Mutating a minibinder against a tetracycline repressor-like domain

The target was a tetracycline repressor-like C-terminal domain-containing protein from Comamonadaceae: MNVLIDEIEAEHSTAQARCRAVIQIFFDLTEAEPDVMAFVIHARHREFLPKEKAICSASAFVRMRGFVFAGIDKGEIRAINPGVAAVIMYGGAIRMVCLRLNGIIPITLDEYFDELWVNTWKSLES

The starting binder was a helical design of 91 residues: HSPDEERARLLEELTRLAYEVAAENPPAQRLIRQIAEERGGTPEAEAYVRGAFAYYVGRSALRRPGVAEMSEGEFIDLLRERTAVMVAAFH

Computed backbone of the complex, before any changes:
Amino acid sequence: MNVLIDEIEAEHSTAQARCRAVIQIFFDLTEAEPDVMAFVIHARHREFLPKEKAICSASAFVRMRGFVFAGIDKGEIRAINPGVAAVIMYGGAIRMVCLRLNGIIPITLDEYFDELWVNTWKSLES
Amino acid sequence: HSPDEERARLLEELTRLAYEVAAENPPAQRLIRQIAEERGGTPEAEAYVRGAFAYYVGRSALRRPGVAEMSEGEFIDLLRERTAVMVAAFH
């Protein structure tokens, strides 16, 4: 994840391009390595987080949220609550990944990527 | 034995072996401790993360075609491979 985030930062300069690339990686990893993706999501699941604990890791997820925050600072994303913006940017994609991993979505996520992305970006762009 | 029951037994065996492989893999141990620290760093958190790591590595190994015909040595080699893939996903 961090290596892929490094590549995204090197190849893209806008929040739009960077966040799109992050979501593409989520979808690609879900199809190629579903058990890896399942563990990644499981490690982030709320039920495993202790209450009121500061998390000091340089996780890929902190960096992904940072793309949204920078986009707000640069005026590429509307100036709304940054936490809300990050949830809107990635929440739909993560939910679709979960539905795919659970077997509820029976076709590859590639079939949905463009429609998800267009609507996600439309909801956030300035 | 039904095919589902045999796969369940195989998953259980691969998960037990994955637990042992992770215990002797320093990068995996560092990752497990890092995730556990993000969850408060308690012994309970670490035990849970270690178990989850082993389970998903075992599931990953189970997807390999022909895994049911593998020797124990081949299981260990496969689990070392899948462990490295899992660690790399967080790197």

The site centred on target Phe39, which was surrounded by binder Ile35, Ala52, Phe53, Tyr56, Met86 and Phe90. On one side, target Glu33 and Asp35 paired with binder arginines. On the other, target His42 and Ala43 offered hydrogen bonds.

Every structure and outcome here was computed rather than measured. Each mutant was built on the best design so far, called the template, and compared with it.

1. What valine in place of Ile35, lysine in place of Arg39 and isoleucine in place of Val85 did, basically, was reduce predicted binding. The shorter Val35 no longer rested against target Phe39 and Ala43, and Lys39 lost arginine's hydrogen bonds to the target backbone at His42 and Ala43. Either loss could have mattered. Binder position 85 only grazed the target, before and after.

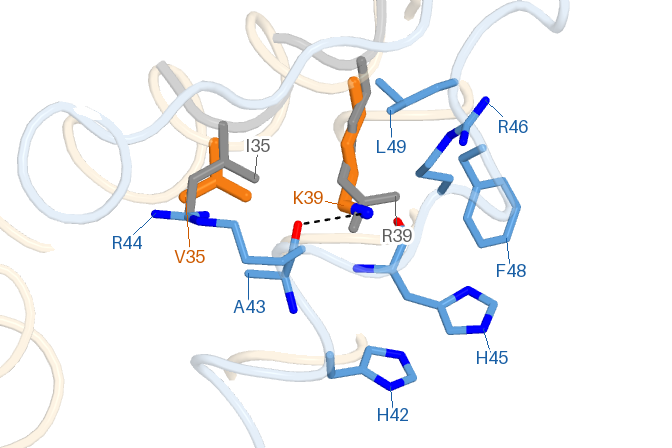
Lysine in place of Arg39 and valine in place of Ile35 (old side chains gray, new orange), with target residues including His42 and Ala43 in blue. Here and below, any dashes link polar atoms that lie close in one sampled model; some don't hold up in repeat predictions, and the text doesn't count them.

2. Introduced together, leucine in place of Gln34 and glutamate in place of Arg59 severely compromised predicted affinity. The binder could no longer be placed reliably. Its Gln34 had made no steady contact, but Arg59 had formed a salt bridge with target Asp35, so turning that attraction into repulsion was the likelier cause.

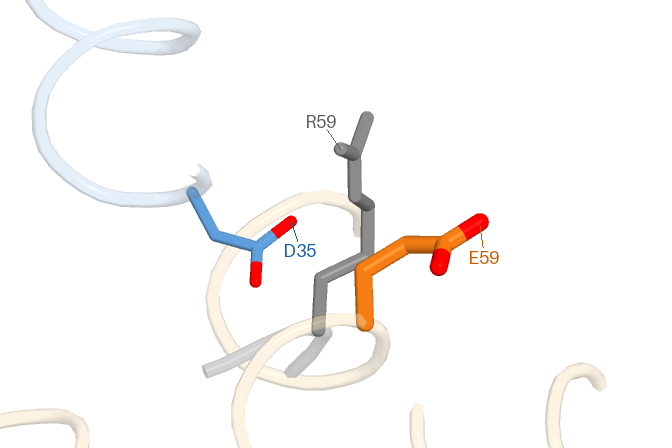
Glutamate in place of Arg59, with target Asp35.

3. With proline in place of Glu37 and aspartate in place of Val85, the result was a large loss of predicted binding. Both original residues had only brushed the target, yet no dependable binding mode remained. Proline may have disrupted the binder's second helix, and Asp85 may have put an unwelcome charge beside target Glu33 and Val36.

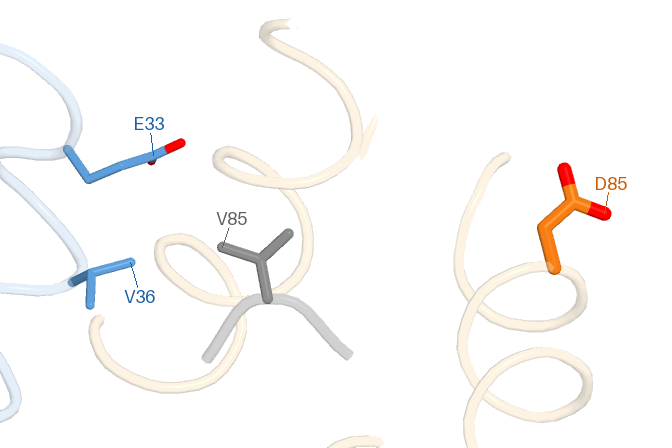
Aspartate in place of Val85, laid onto the template's pose, with target Glu33 and Val36.

4. Given phenylalanine in place of Glu38 and leucine in place of Arg39, the binder was predicted to bind more weakly. Its residue 38 moved from target Ser57 to Lys53 and Ala54. Leu39 leaned on target Arg46, but a hydrocarbon side chain could not replace arginine's hydrogen bonds to the target backbone. The new packing apparently did not cover the loss.

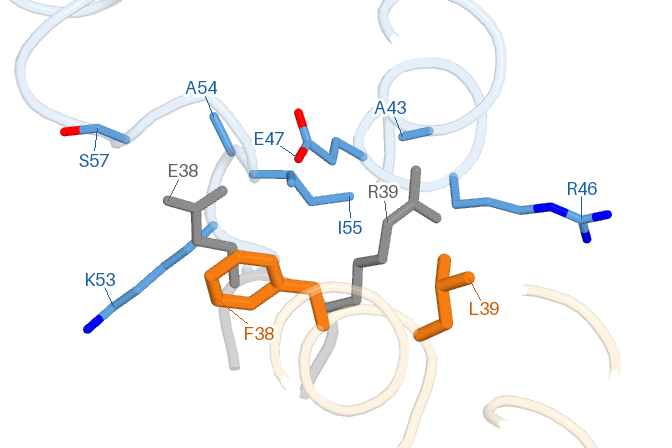
Phenylalanine in place of Glu38 and leucine in place of Arg39, with target Arg46, Lys53, Ala54 and Ser57.

5. Phenylalanine in place of Gly40 plus methionine in place of Tyr48, versus the template: much weaker in the prediction, with no settled pose. Binder Tyr48 had hydrogen-bonded to target His42 and lain against both it and target Phe48. Methionine lacked that hydroxyl, and replacing a flexible glycine may also have strained the binder's loop.

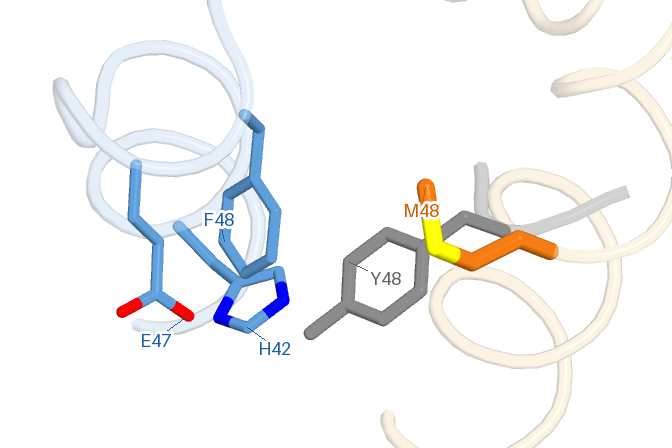
Methionine in place of Tyr48, laid onto the template's pose, with target His42, Glu47 and Phe48.

6. The modelled interface for threonine in place of Phe53 and serine in place of Met86 was far worse than the template's. Both original side chains had pressed against target Phe39, and Met86 also against target Val36. Small polar replacements probably left this hydrophobic patch poorly covered, and no convincing complex emerged.

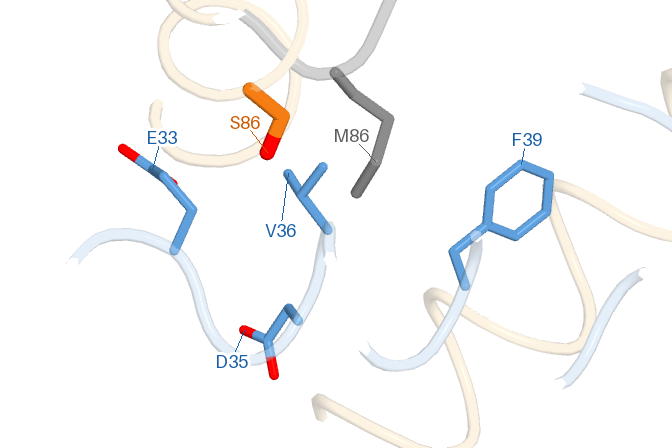
Serine in place of Met86, with target Val36 and Phe39.

7. Glutamine in place of Arg63 and methionine in place of Arg82 sharply cut predicted binding. The binder's position became uncertain. Its Arg63 had lain against target Pro34 and formed a salt bridge with target Asp35, while its Arg82 had paired with target Glu33. Removing both charges presumably cost too much along this acidic edge.

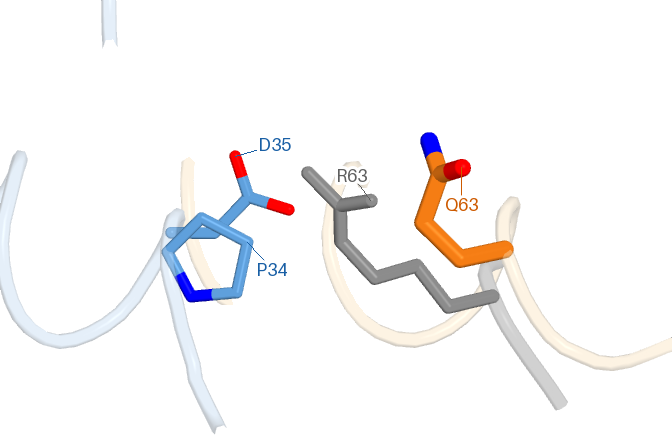
Glutamine in place of Arg63, with target Pro34 and Asp35.

8. Putting tyrosine in place of both Val85 and Ala88 gave a much lower expected affinity, and no reliable pose. Binder Val85 had only skimmed target Glu33 and Val36, and Ala88 had made no lasting contact. With so little to lose at these positions, crowding by the large rings was a plausible explanation.

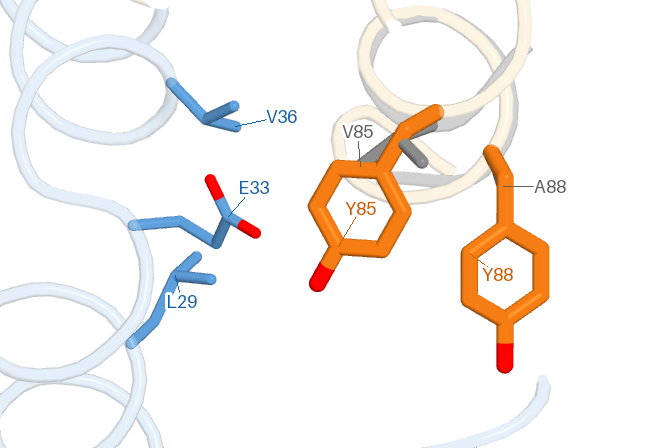
Tyrosine in place of Val85 and Ala88, with target Leu29, Glu33 and Val36.

9. For aspartate in place of Arg39, asparagine in place of Ser60 and glutamate in place of Ala89, the prediction was a loss relative to the template. Binder Asp39 traded arginine's contacts for a salt bridge and a backbone hydrogen bond with target Arg46, and Asn60 settled against target Asp35. However, binder Glu89 lost the backbone hydrogen bond to target Met1 and sat near the like charge of target Glu33, which may have outweighed the gains.

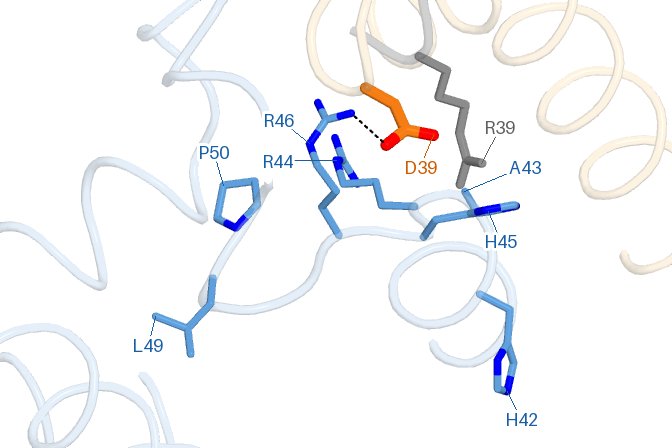
Aspartate in place of Arg39, with target His42, Ala43 and Arg46.

10. With aspartate in place of Ala52 and tyrosine in place of Ser60, the binder was expected to bind far more weakly. It found no clear position on the target. Its Ala52 had sat against target Phe39, and its Ser60 near target Glu33 and Asp35. Either charge beside the ring or bulk at the acidic edge could have been responsible, and this mutant alone could not separate them.

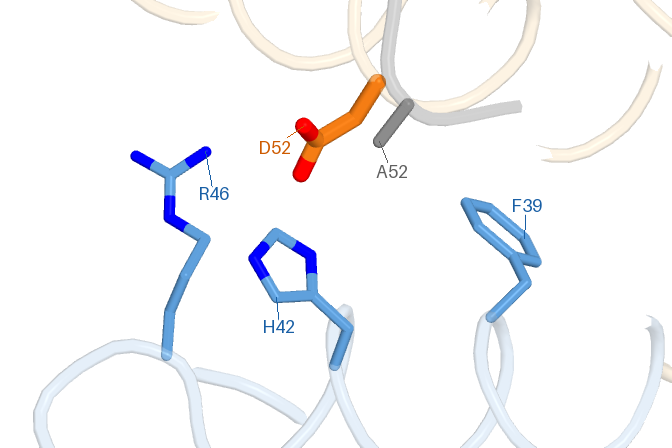
Aspartate in place of Ala52, with target Phe39, His42 and Arg46.

11. Glutamate in place of Tyr48, phenylalanine in place of Arg63 and lysine in place of Arg82, against the template: weaker predicted binding. The mutations removed the ring that had met target His42 and Phe48 and the charge that had paired with target Asp35, though lysine kept binder position 82 positive. The pose was too uncertain to show what the replacements did.

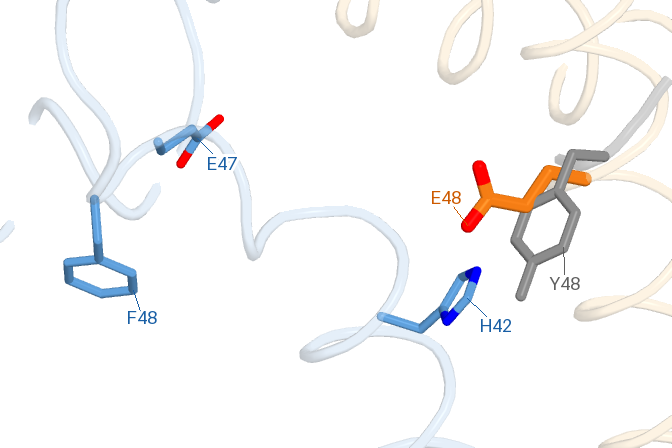
Glutamate in place of Tyr48, with target His42, Glu47 and Phe48.

12. The computed interface for glutamine in place of Arg39, aspartate in place of Ala52 and isoleucine in place of Val85 was about equal to the template's. Binder Gln39 lost arginine's hydrogen bonds, while Asp52 stayed against target Phe39 and gained a hydrogen bond to target His42, perhaps compensating. Ile85 remained peripheral. The mutant was not kept, but its tolerance of Asp52 cast suspicion on Tyr60 in mutant 10.

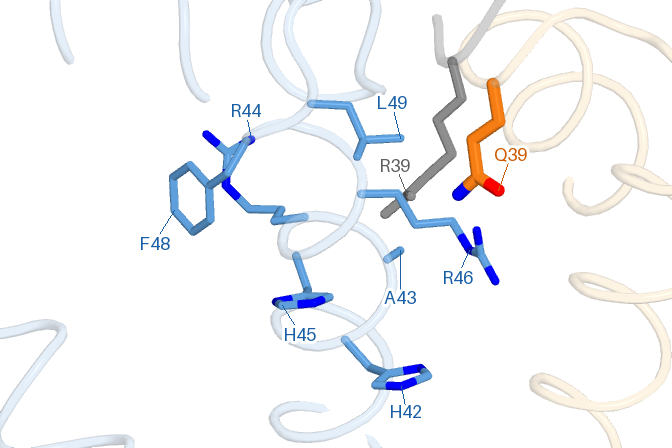
Glutamine in place of Arg39, with target His42, Ala43 and Phe48.

13. What glutamate in place of Gln34 and isoleucine in place of Ala88 did was lower predicted binding. Neither position held a steady contact before or after. Binder Glu38 slipped off target Ser57, but the contacts did not really explain the result.

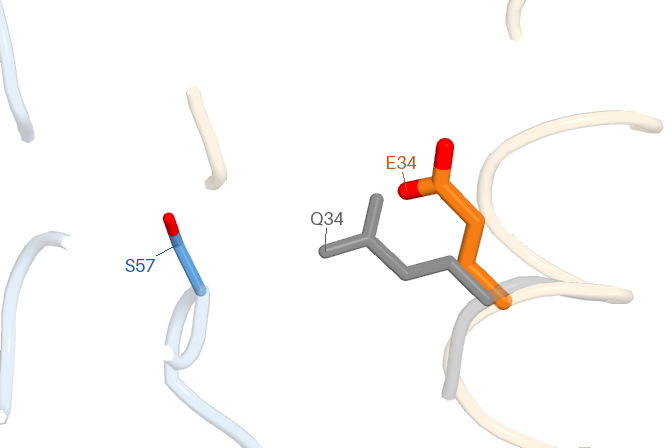
Glutamate in place of Gln34, with target Ser57.

14. Introduced into the template, tryptophan in place of Arg39 and valine in place of Ala89 gave a poorer predicted affinity. Binder Val89 kept the backbone bond to target Met1 and added contact with target Leu29 and Val36. Trp39 lay against target Arg46 without arginine's hydrogen bonds, and binder Glu38 came close to the like charge of target Glu47. Those polar costs may have exceeded the packing gained.

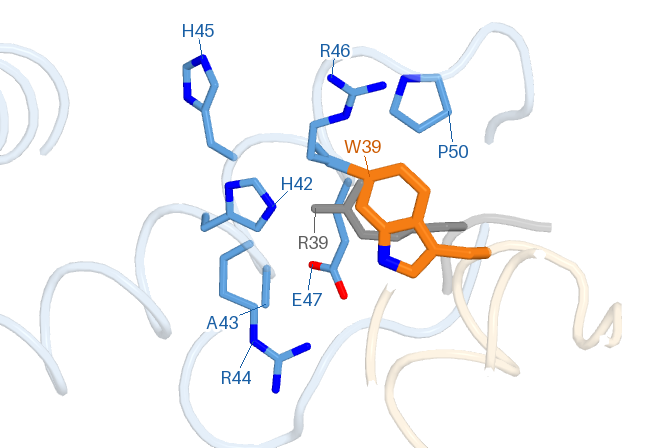
Tryptophan in place of Arg39, with target Ala43, Arg46 and Glu47.

15. For tyrosine in place of Glu38 and aspartate in place of Tyr48, the result was a gain in predicted binding, and this mutant became the template. Binder Tyr38 left target Ser57 for Glu47, Ile55 and Cys56, while Asp48 kept a hydrogen bond to target His42. Binder Val49 now reached target Phe39, and binder Ala52 took over from Tyr56 against target His42. The smaller residue at 48 may have allowed a closer fit, though neither mutation was tested alone.

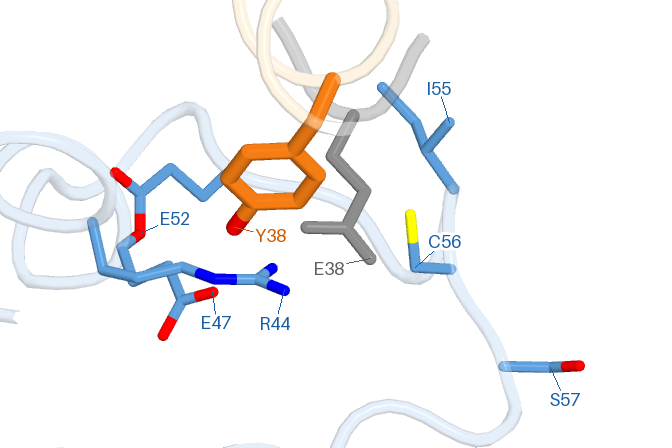
Tyrosine in place of Glu38, with target Glu47, Ile55, Cys56 and Ser57.

16. Carrying methionine in place of Arg63, asparagine in place of Ala89 and lysine in place of Phe90, the binder was modelled as binding far more weakly. No trustworthy pose remained. Methionine could not keep the salt bridge to target Asp35, and lysine put a charge where a ring had covered target Phe39 and Val40. Both probably hurt, while the fate of the backbone bond from binder residue 89 to target Met1 was unclear.

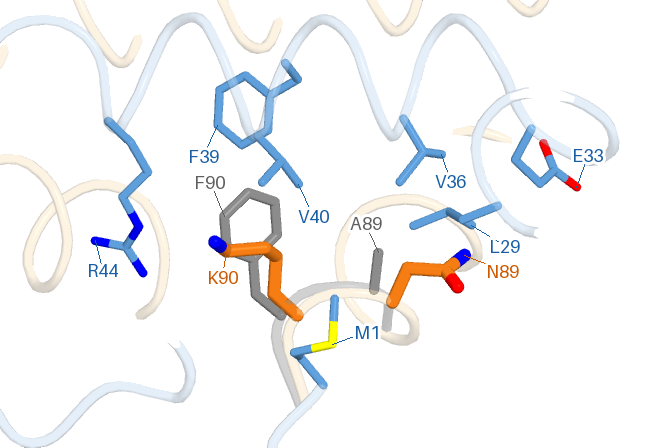
Lysine in place of Phe90 and asparagine in place of Ala89, with target Met1, Val36, Phe39 and Val40.

17. Leucine in place of Arg39 plus serine in place of Asp48, versus the template: far weaker predicted binding. In this template, binder Arg39 had sat near the like charge of target Arg46, and leucine replaced that with packing. Ser48, however, lost the hydrogen bond to target His42, and binder Val49 and Tyr56 came away from target Phe39 and Asp35, respectively. That made serine the likelier culprit.

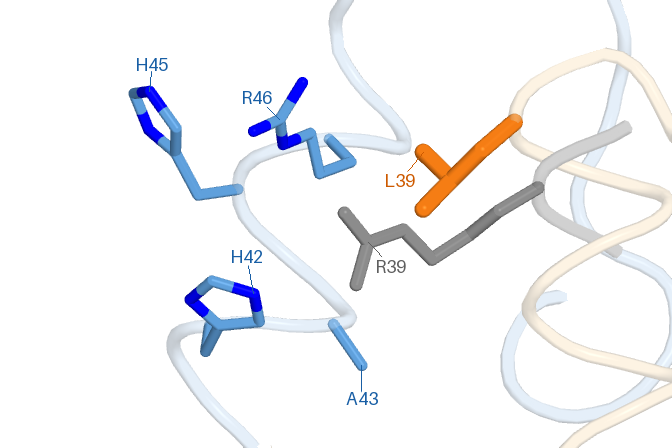
Leucine in place of Arg39, with target His42, Ala43, His45 and Arg46.

18. The predicted interface for alanine in place of Tyr38, glutamine in place of Arg39 and asparagine in place of Arg59 was better than the template's, and all three were kept. Binder Ala38 gave up tyrosine's packing. Neutral Gln39 rested against target Arg46 and hydrogen-bonded to the backbone of target Ala43, plausibly relieving repulsion. Binder Asn59 exchanged the salt bridge with target Asp35 for a hydrogen bond and close contact.

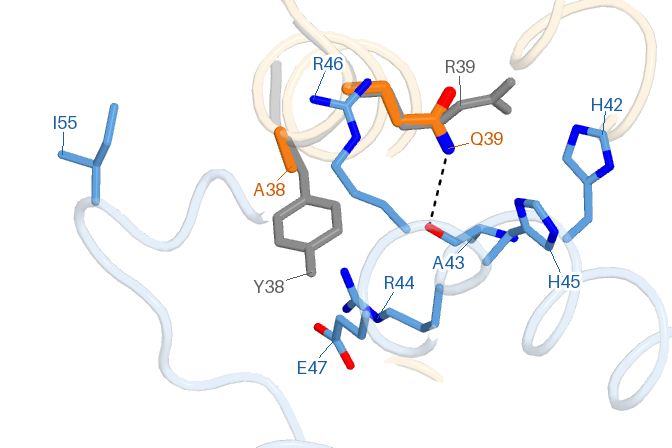
Alanine in place of Tyr38 and glutamine in place of Arg39, with target Ala43, Arg46, Glu47 and Ile55.

Mutant 18 was the best design overall, with far better predicted binding than the start: HSPDEERARLLEELTRLAYEVAAENPPAQRLIRQIAEAQGGTPEAEADVRGAFAYYVGNSALRRPGVAEMSEGEFIDLLRERTAVMVAAFH

It carried alanine in place of Glu38, glutamine in place of Arg39, aspartate in place of Tyr48 and asparagine in place of Arg59.

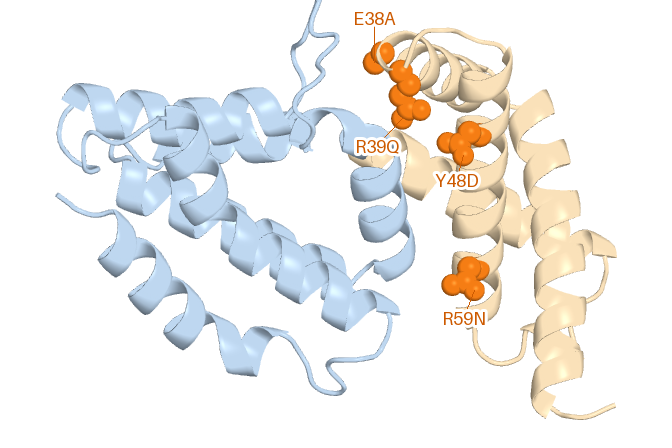
The final complex, with the target pale blue, the binder pale orange and side chains that differ from the start as orange spheres.

Overall, the predictions favored a hydrophobic cradle for target Phe39 and its neighbours Val36, Val40 and Ala43, built from binder Ile35, Val49, Ala52, Phe53, Tyr56, Met86 and Phe90. At the acidic edge, they favored binder Arg63 and Arg82 opposite target Asp35 and Glu33, while a neutral hydrogen-bonding residue sufficed at binder position 59. Binder Ala89 and His91 held the target's N-terminus through backbone bonds.

On the other flank, the best-ranked design gave target His42 a compact hydrogen-bond partner in Asp48 and set a neutral, polar Gln39 beside target Arg46. Binder position 38 did not need a large side chain.

The predictions went against mutants with small polar residues at binder positions 53 and 86, lysine at 90, acids at 59, 85 or 89, large rings at 60, 85 or 88, or hydrophobic residues at 39. Since every mutant combined mutations, these preferences for individual positions remained inferences.